# Reading the interface between a minibinder and a STAS/SEC14 protein

The target, a STAS/SEC14 domain-containing protein from Cytophagales (possibly just one domain of it): MSVAEIIDNAQKMEAKSFEALYSKLVAIRVQRQGIPLLNELESDLLKNINSEFDPEKLERLRYLDWKMEFGALTEIEEEESLELAETYETYSVQRLKNLSQLAALRQISLDDLIVQLDIGS

The starting 70-residue minibinder: SDWYMRKIERLNENYDPQKEDLVKTVKEIAESLGFSEETIEIYIKGAKLRGGRILISSVVRVILQALRSR

Predicted structure:
């Protein structure tokens, strides 16, 4: 249907039908203006979810955890281990929170989102 | 080993004032996903037994694995 046909039909409408059409067009305009914001929010969430923890720090954390199980850490190593562990735990919780937020934004369950993104292996 | 465990306990109590916020966040999300409080506490208890410190990242991993499996 062309714009010209839409305008012609709108001009012929009864007043009640015209007001209903106008209200729906206003709602569509509001929705369109909001779409770029929703896309930005989804993009930011996906970027954060796909952001990996620093692999070198993760390897260091795993090494210090292993050493702690079978030996003694130096005082410097203990402080480093606790700092790395805290950072990794914060990252892990924030990623779970971002996943929950993205699922809510997409109006799906987190179960479905995890399958869509292939997470939890 | 004994001094190490006491140092970890002190650091967990005094070093991370936001540790309760992380645990609370994970609990709230898990409850909203249908995990019982009992199941969540089992996951947290298991994390506390690894390396003598609370590993909330392990709780997150178990939650994600459980969600993928159901």
């Amino acid at each position: 249907m062309s714009v010209a046909e839409i305008i012609d039909n709108a001009q012929k409408m009864e007043a009640k039908s015209f007001e209903a059409l106008y209200s729906k067009l206003v709602a569509i305009r509001v929705q369109r203006q909001g779409i770029p914001l929703l896309n930005e929010l989804e993009s930011d969430l996906l970027k954060n979810i796909n952001s990996e923890f620093d692999p070198e720090k993760l390897e260091r954390l795993r090494y210090l955890d292993w050493k702690m199980e079978f030996g003694a850490l130096t005082e410097i190593e203990e402080e480093e281990s606790l700092e790395l562990a805290e950072t990794y735990e914060t990252y892990s919780v924030q990623r779970l929170k971002n996943l929950s937020q993205l699922a809510a934004l997409r109006q799906i369950s987190l179960d479905d989102l995890i399958v869509q993104l292939d997470i939890g292996s | 080993s004994d001094w190490y465990m006491r140092k970890i306990e002190r650091l967990n109590e005094n070093y991370d004032p936001q540790k309760e916020d992380l645990v609370k966040t994970v609990k709230e999300i898990a409850e909203s996903l249908g995990f019982s409080e009992e199941t969540i506490e089992i996951y947290i208890k298991g994390a506390k037994l690894r390396g003598g410190r609370i590993l909330i990242s392990s709780v997150v991993r178990v939650i994600l694995q459980a969600l993928r499996s159901r």

The site is mostly helical. It combines acidic target residues, including Glu89, Asp111 and Asp118, with nonpolar ones such as Val93, Leu96, Leu110 and Ile114. The starting binder meets it mainly through helices 2 and 4.

All structures and binding effects here are model predictions, not experimental findings. Every substitution is in the binder, and each mutant is built from and compared with the baseline, the best design so far.

## Helix 4 and its flanking loops

Is the I54H, I56Y mutant predicted to be affinity-enhancing, affinity-reducing or neutral?

Result: Affinity-reducing, in the prediction. In the baseline, binder loop residue Ile54 grazes target Glu89, and Ile56 in helix 4 makes a backbone hydrogen bond to it. The mutant cannot be placed reliably. A bulky tyrosine may disturb that close backbone approach, though the two substitutions cannot be separated.

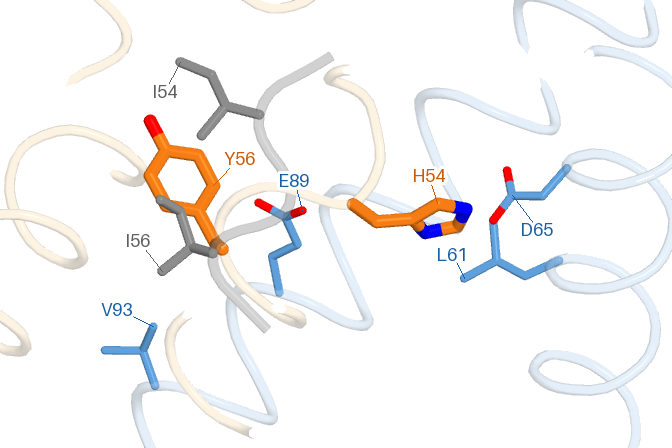
I54H and I56Y overlaid on the baseline pose near target Asp65, Glu89 and Val93, with old side chains gray, new ones orange and target residues blue. The close-ups each come from a single predicted structure, whose polar contacts are dashed; the discussion ignores those that don't recur across predictions.

True or false: V60W changes predicted binding very little.

Result: False; predicted binding deteriorates. Binder Val60, in helix 4, nestles against target Ser92, Val93 and Leu96. With tryptophan there, no dependable binding arrangement emerges. Both side chains are hydrophobic, so the likely problem is size.

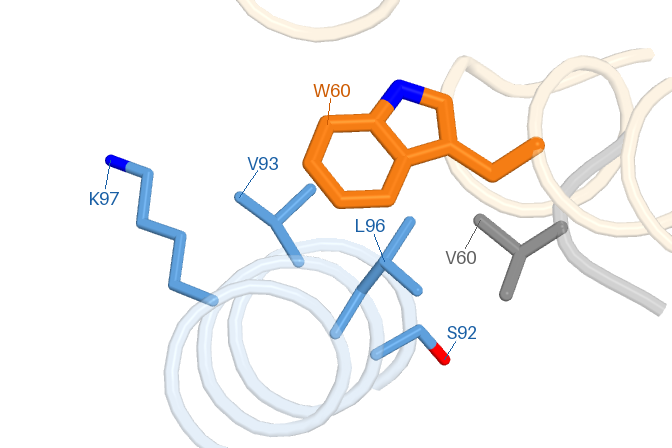
V60W beside target Ser92, Val93, Leu96 and Lys97.

Judge the R68M, R70K mutant: does predicted binding drop?

Result: Yes, it drops. Binder Arg68, in helix 4, forms a salt bridge with target Asp118 and a hydrogen bond to the backbone of Ile119. Binder Arg70, in the tail, pairs with target Asp111. The mutant's position is uncertain. Methionine can replace neither of Arg68's bonds, while lysine keeps the charge at 70, so suspicion falls more on R68M.

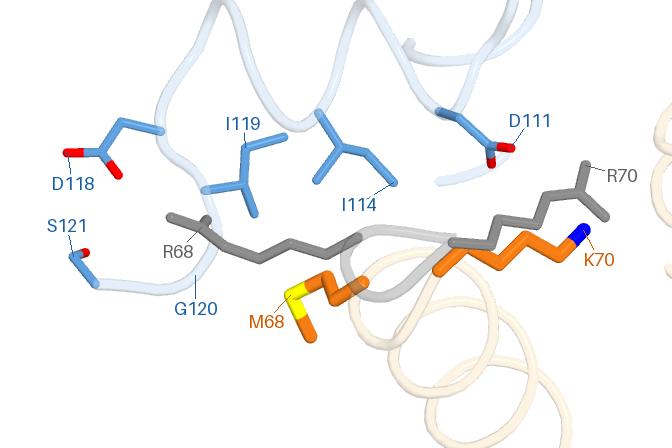
R68M and R70K near target Asp111, Ile114, Asp118 and Ile119.

Would R68Y with R70H be expected to improve or spoil binding?

Result: The pair is expected to spoil it. Both arginines give way to rings with little or no positive charge, and no trustworthy complex is found. Losing the partners for target Asp111 and Asp118 is a plausible cause.

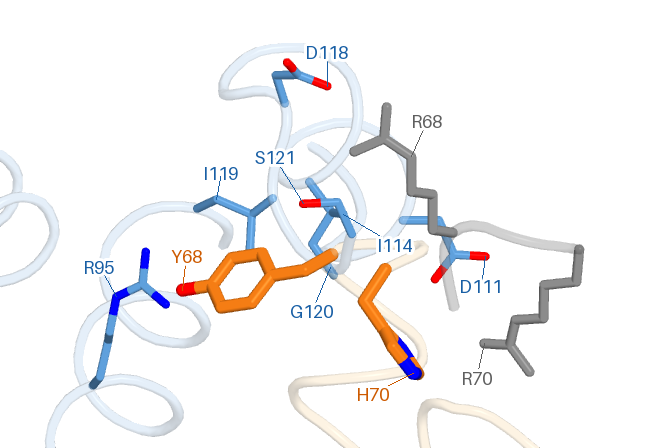
R68Y and R70H overlaid on the baseline pose near target Asp111, Asp118 and Ile119.

## The loops and helices 1 to 3

Classify the predicted effect of W3F with L55R: affinity-enhancing, affinity-reducing or neutral?

Result: Strongly affinity-enhancing, as modelled, and this mutant becomes the baseline. Binder position 3, in helix 1, makes no lasting target contact with either ring. In the loop before helix 4, Leu55 only skims target Glu89, whereas Arg55 forms a salt bridge with target Asp65. A long, positive side chain suits these acidic surroundings and probably explains the gain, although W3F may contribute.

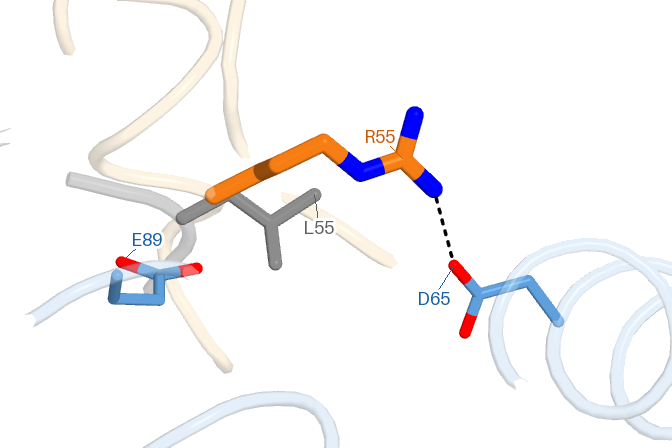
L55R with target Asp65 and Glu89.

True or false: N12Y with R53E leaves computed binding almost unchanged.

Result: False; computed binding deteriorates sharply. Both binder residues lie in loops. Asn12 brushes target Gln101, and Arg53 lightly meets target Asp65, Met68, Ser81, Leu82 and Ala85. The mutant has no convincing placement. Reversing a charge near Asp65 could cause repulsion, but the larger tyrosine could also interfere.

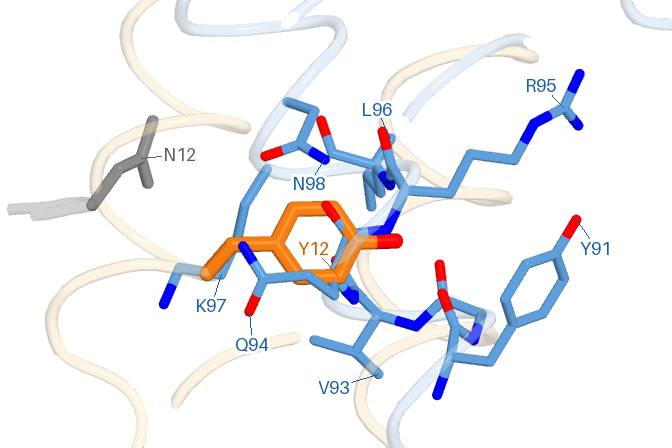
N12Y overlaid on the baseline pose beside the target stretch from Tyr91 to Asn98.

Does modelled binding drop with V26L and R70W?

Result: Yes, it drops steeply. Binder Val26, in helix 2, rests against target Val93, and binder Arg70 starts out paired with target Asp111. The mutant's arrangement is unresolved. Leucine may crowd a close fit, and tryptophan cannot form a salt bridge; either could matter.

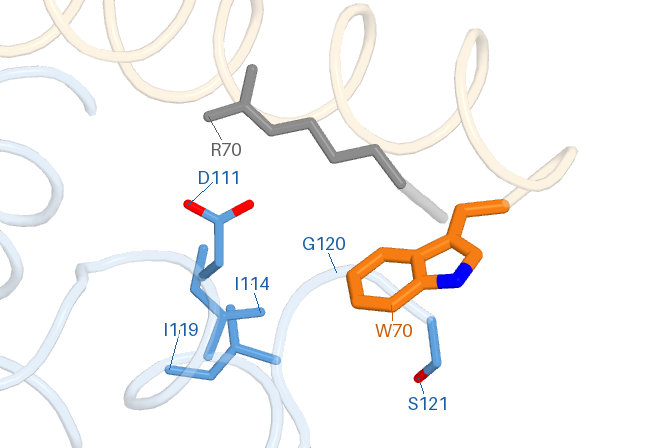
R70W overlaid on the baseline pose near target Asp111, Ile114 and Ile119.

Do E13L and R50M together tend to improve or spoil predicted binding?

Result: They spoil it badly in the prediction. Of these two binder loop residues, Glu13 has no regular target partner, while Arg50 lies against target Glu69. No reliable complex results. Methionine removes a positive charge beside an acid, which may hurt, but an effect of Leu13 on the binder's own structure is also possible.

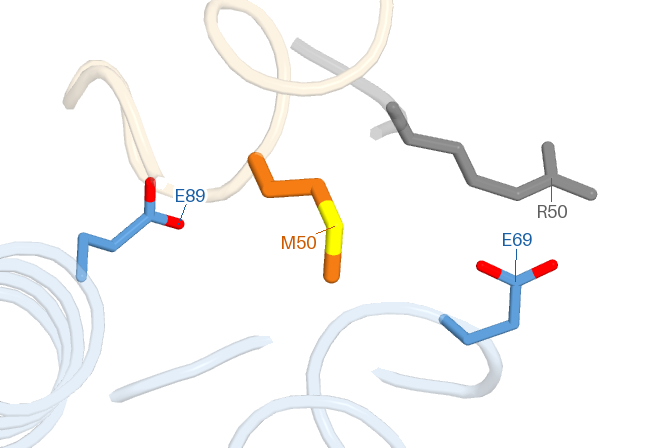
R50M overlaid on the baseline pose with target Glu69 and Glu89.

Is K45E predicted to enhance affinity, reduce it or leave it alone?

Result: It is predicted to enhance affinity, and it joins the baseline. Binder position 45, in helix 3, keeps no contact with the target as either lysine or glutamate. The binder shifts its position on the target, but the contacts do not explain the improvement.

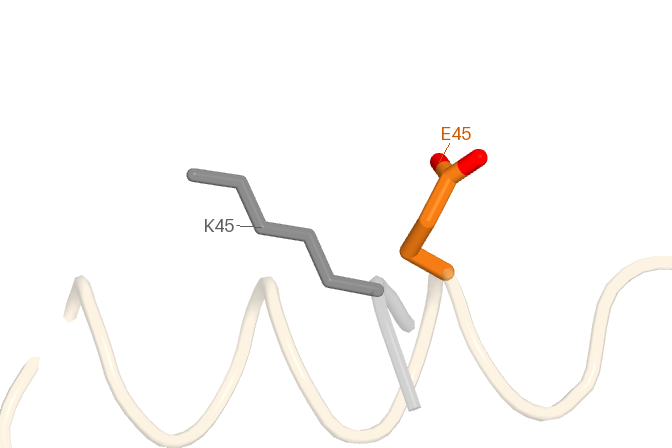
K45E, with the previous binder overlaid on the new pose and no target residue near enough to show.

True or false: D2L with Y15H makes little difference to predicted binding.

Result: False; predicted binding improves, and both substitutions are kept. Neither binder position 2 in helix 1 nor loop position 15 consistently touches the target, before or after. Instead, contacts rearrange around target Glu89: binder Lys19 gains a salt bridge to it, Arg55 settles against it, and Ser57 loses a backbone hydrogen bond to it. The benefit seems indirect and cannot be assigned to either substitution.

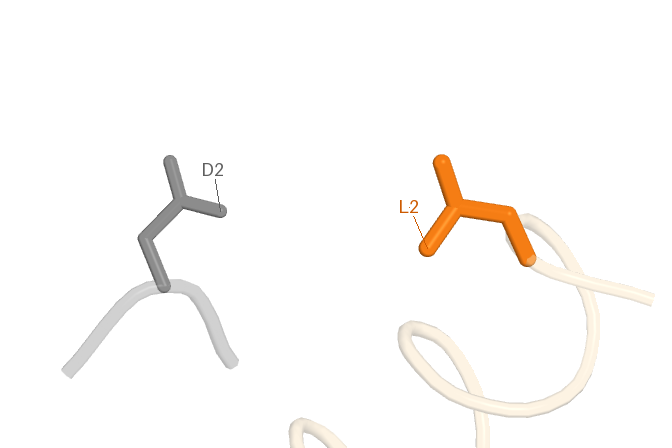
D2L, with the previous binder overlaid on the new pose and no target residue within drawing range.

## Helix 4 and the nonpolar patch

Judge the I54A, R68Y mutant: does computed binding fall?

Result: Yes, it falls a long way. Binder Tyr68 keeps arginine's contact with target Ile114 and also lies against Gly120 and Ser121, but the Asp118 salt bridge and Ile119 hydrogen bond are gone. Binder Ala54 loses isoleucine's faint touch on target Glu89, and binder Arg55 also parts from that residue. Ring packing appears a poor exchange for arginine's polar bonds, though I54A may share the cost.

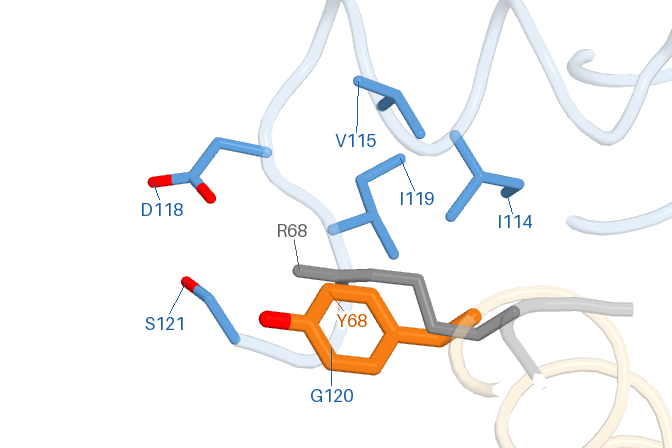
R68Y among target Ile114, Asp118, Ile119, Gly120 and Ser121.

Should V60F be expected to improve or spoil binding?

Result: It is expected to spoil it severely. The binder valine's contacts with target Ser92, Val93 and Leu96 give way to a complex that cannot be modelled with confidence. Phenylalanine and tryptophan have each been tested alone here, and both results suggest too little room for an aromatic ring.

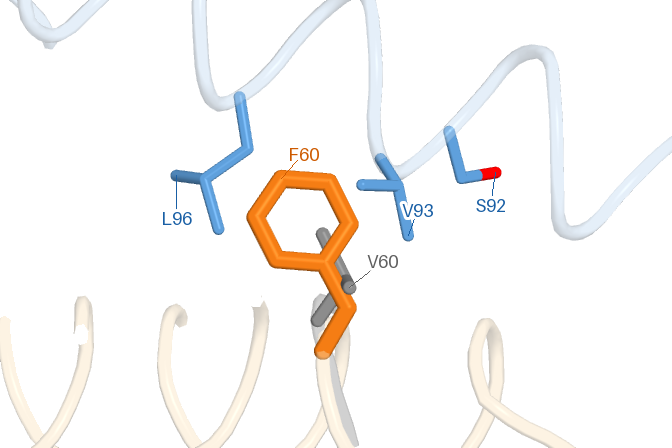
V60F beside target Ser92, Val93 and Leu96.

How would you classify the modelled effect of L33A with L64I on affinity?

Result: Affinity-enhancing in the model, so both enter the baseline. In binder helix 2, Ala33 retains only a trace of leucine's contact with target Leu110. In helix 4, Ile64 keeps target Ile114 and adds Ile119.

Elsewhere, binder Ile29 reaches target Ser100, binder Gln65 hydrogen-bonds to the backbone of target Gly120, and binder Arg68 meets target Ser121, while binder Arg55 leaves target Glu89. A smaller residue at 33 and different branching at 64 may let the helices seat more closely, but the credit belongs to the pair.

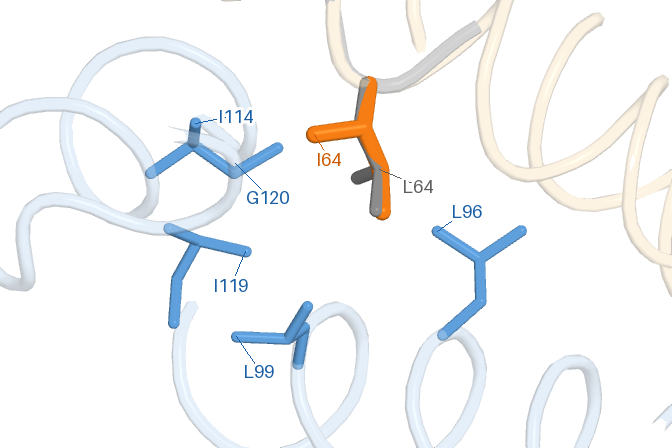
L64I among target Leu96, Leu99, Ile114 and Ile119.

## Around the rim of the interface

True or false: I8V barely changes predicted binding.

Result: True; the prediction is about the same, and the baseline stays. Binder position 8, in helix 1, has no persistent target contact with either side chain. Trimming one carbon there apparently matters little.

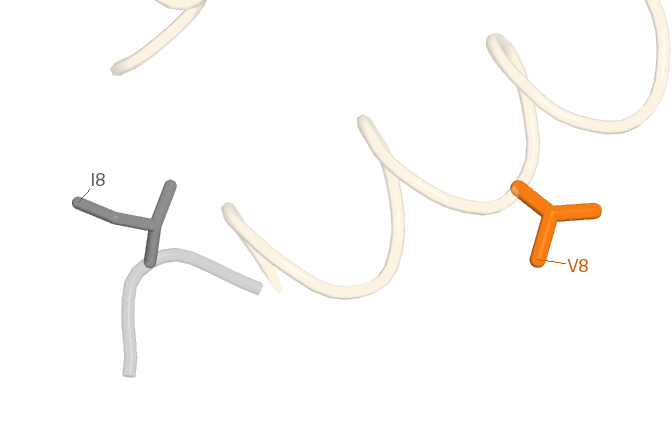
I8V, with the baseline binder overlaid on the new pose and no target residue close enough to appear.

Does predicted binding drop in the Q18K, I54F mutant?

Result: No, it holds steady, and neither substitution is kept. In binder helix 2, Gln18 only grazes target Glu86 and Thr90, whereas Lys18 forms a salt bridge with Glu86. Binder Phe54 touches target Glu89 as lightly as isoleucine does.

Binder Val26 gains target Leu96, binder Arg50 gains target Glu69, and binder Arg53 swaps target Leu82 for Met68. However, binder Arg70 loses its salt bridge with target Asp111. The gains and losses may cancel.

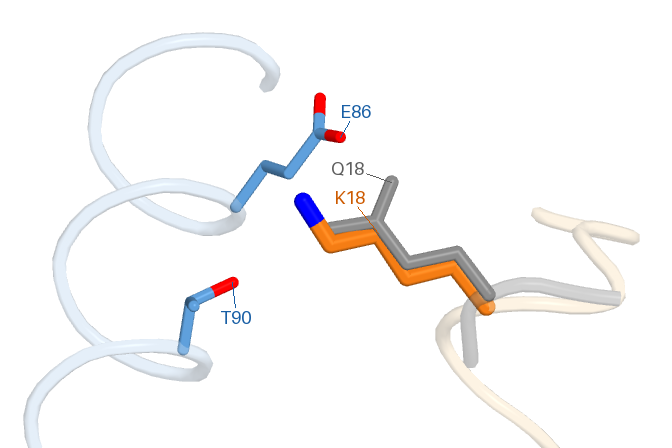
Q18K with target Glu86 and Thr90.

Do I56V and Q65R together tend to improve or spoil computed binding?

Result: They seem to do neither, so the baseline is unchanged. Binder Val56 preserves both the packing and the backbone hydrogen bond with target Glu89, suggesting that a compact branched residue is enough. Further along helix 4, Arg65 loses glutamine's hydrogen bond to target Gly120 and finds no regular partner. Binder Ser57 gains contact with target Glu89, while binder Arg68 loses its touch on Gly120.

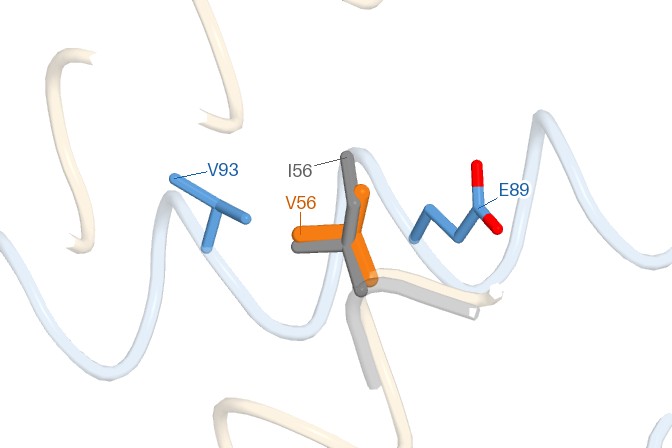
I56V beside target Glu89 and Val93.

Is Q18K with I63L predicted to be affinity-enhancing, affinity-reducing or neutral?

Result: Neutral, as predicted, and it is not carried forward. Binder Lys18 again bridges to target Glu86, and also lies against it. In helix 4, Leu63 just reaches target Leu96, where isoleucine has no stable contact. Binder Val26 and Arg70 gain packing with target Leu96 and Asp111 respectively, while binder Leu22 and Arg53 lose target Thr90 and Leu82. The Glu86 bridge has now appeared twice without a net benefit, perhaps because exposed ion pairs compete with water.

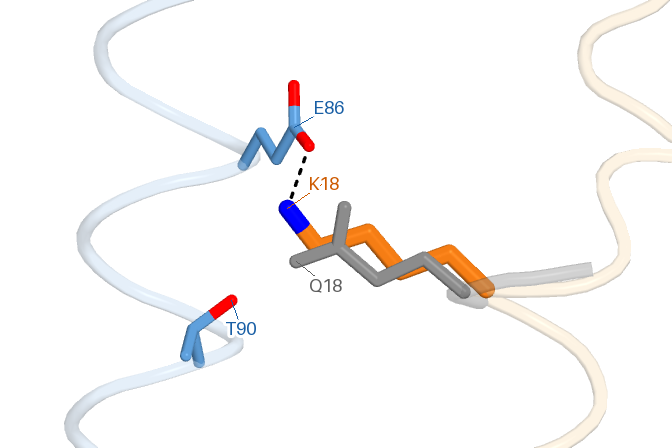
Q18K alongside target Glu86 and Thr90.

True or false: R53L with R68T has hardly any effect on modelled binding.

Result: False; modelled binding deteriorates, and the baseline stays. Binder Leu53 loses arginine's contact with target Leu82. Binder Thr68 touches only target Gly120, giving up the Asp118 salt bridge, the Ile119 hydrogen bond and packing with Ile114 and Ser121.

Binder Ile64, Gln65 and Leu22 also lose contacts, with target Ile119, Gly120 and Thr90 respectively. Helix 1 gains some, through a Ser1 backbone hydrogen bond to target Glu78 and Tyr4 against target Met68 and Leu82, but these apparently do not compensate. Short, uncharged threonine is a likely liability, though R53L is not isolated.

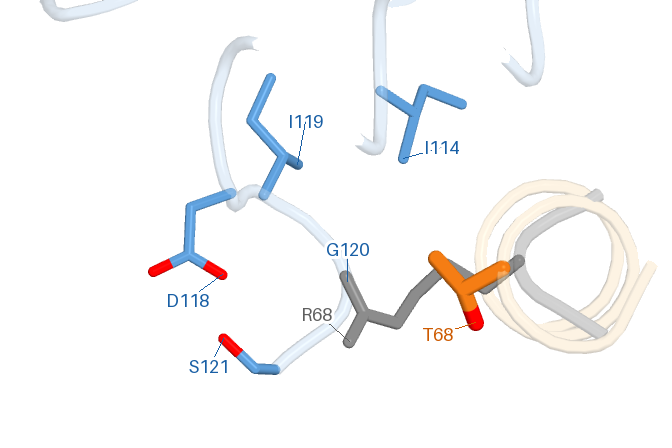
R68T near target Ile114, Asp118, Ile119, Gly120 and Ser121.

## What this target wants from a binder

The best design is the L33A, L64I mutant, which also carries W3F, L55R, K45E, D2L and Y15H. It is predicted to bind far better than the starting design, with a confidently modelled interface.

Its sequence: SLFYMRKIERLNENHDPQKEDLVKTVKEIAESAGFSEETIEIYIEGAKLRGGRIRISSVVRVIIQALRSR

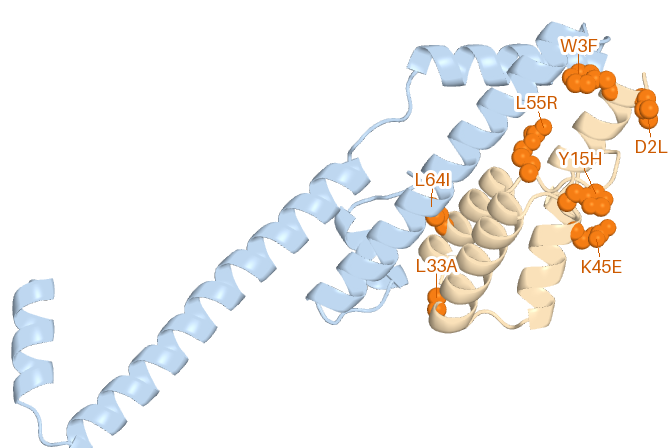
The final complex, with the target pale blue, the binder pale orange and side chains that differ from the start shown as orange spheres.

The predictions favor an aliphatic center. Binder Leu22, Val26, Ile29 and Val60 cover target Val93 and Leu96, while binder Ile64 and Leu67 cover target Leu110, Ile114 and Ile119. Position 60 should stay small, and isoleucine or valine suits position 56, whose backbone bonds to target Glu89.

Around that center, they favor positive side chains facing the target's acids: binder Arg55 with Asp65, Lys19 with Glu89, Lys7 with Glu79, and Arg68 with Asp118. Every mutant replacing Arg68 is predicted to bind worse, although each carries a second substitution. Binder Arg70 pairs with target Asp111, but that bridge can lapse in a mutant with no net predicted loss.

The predictions argue against aromatic rings at binder position 60 and, less cleanly, against tyrosine at 56 or replacing the arginines at 50, 53, 68 and 70. They do not reward every added salt bridge, as Lys18 shows, and they can improve through substitutions away from the interface, as K45E shows.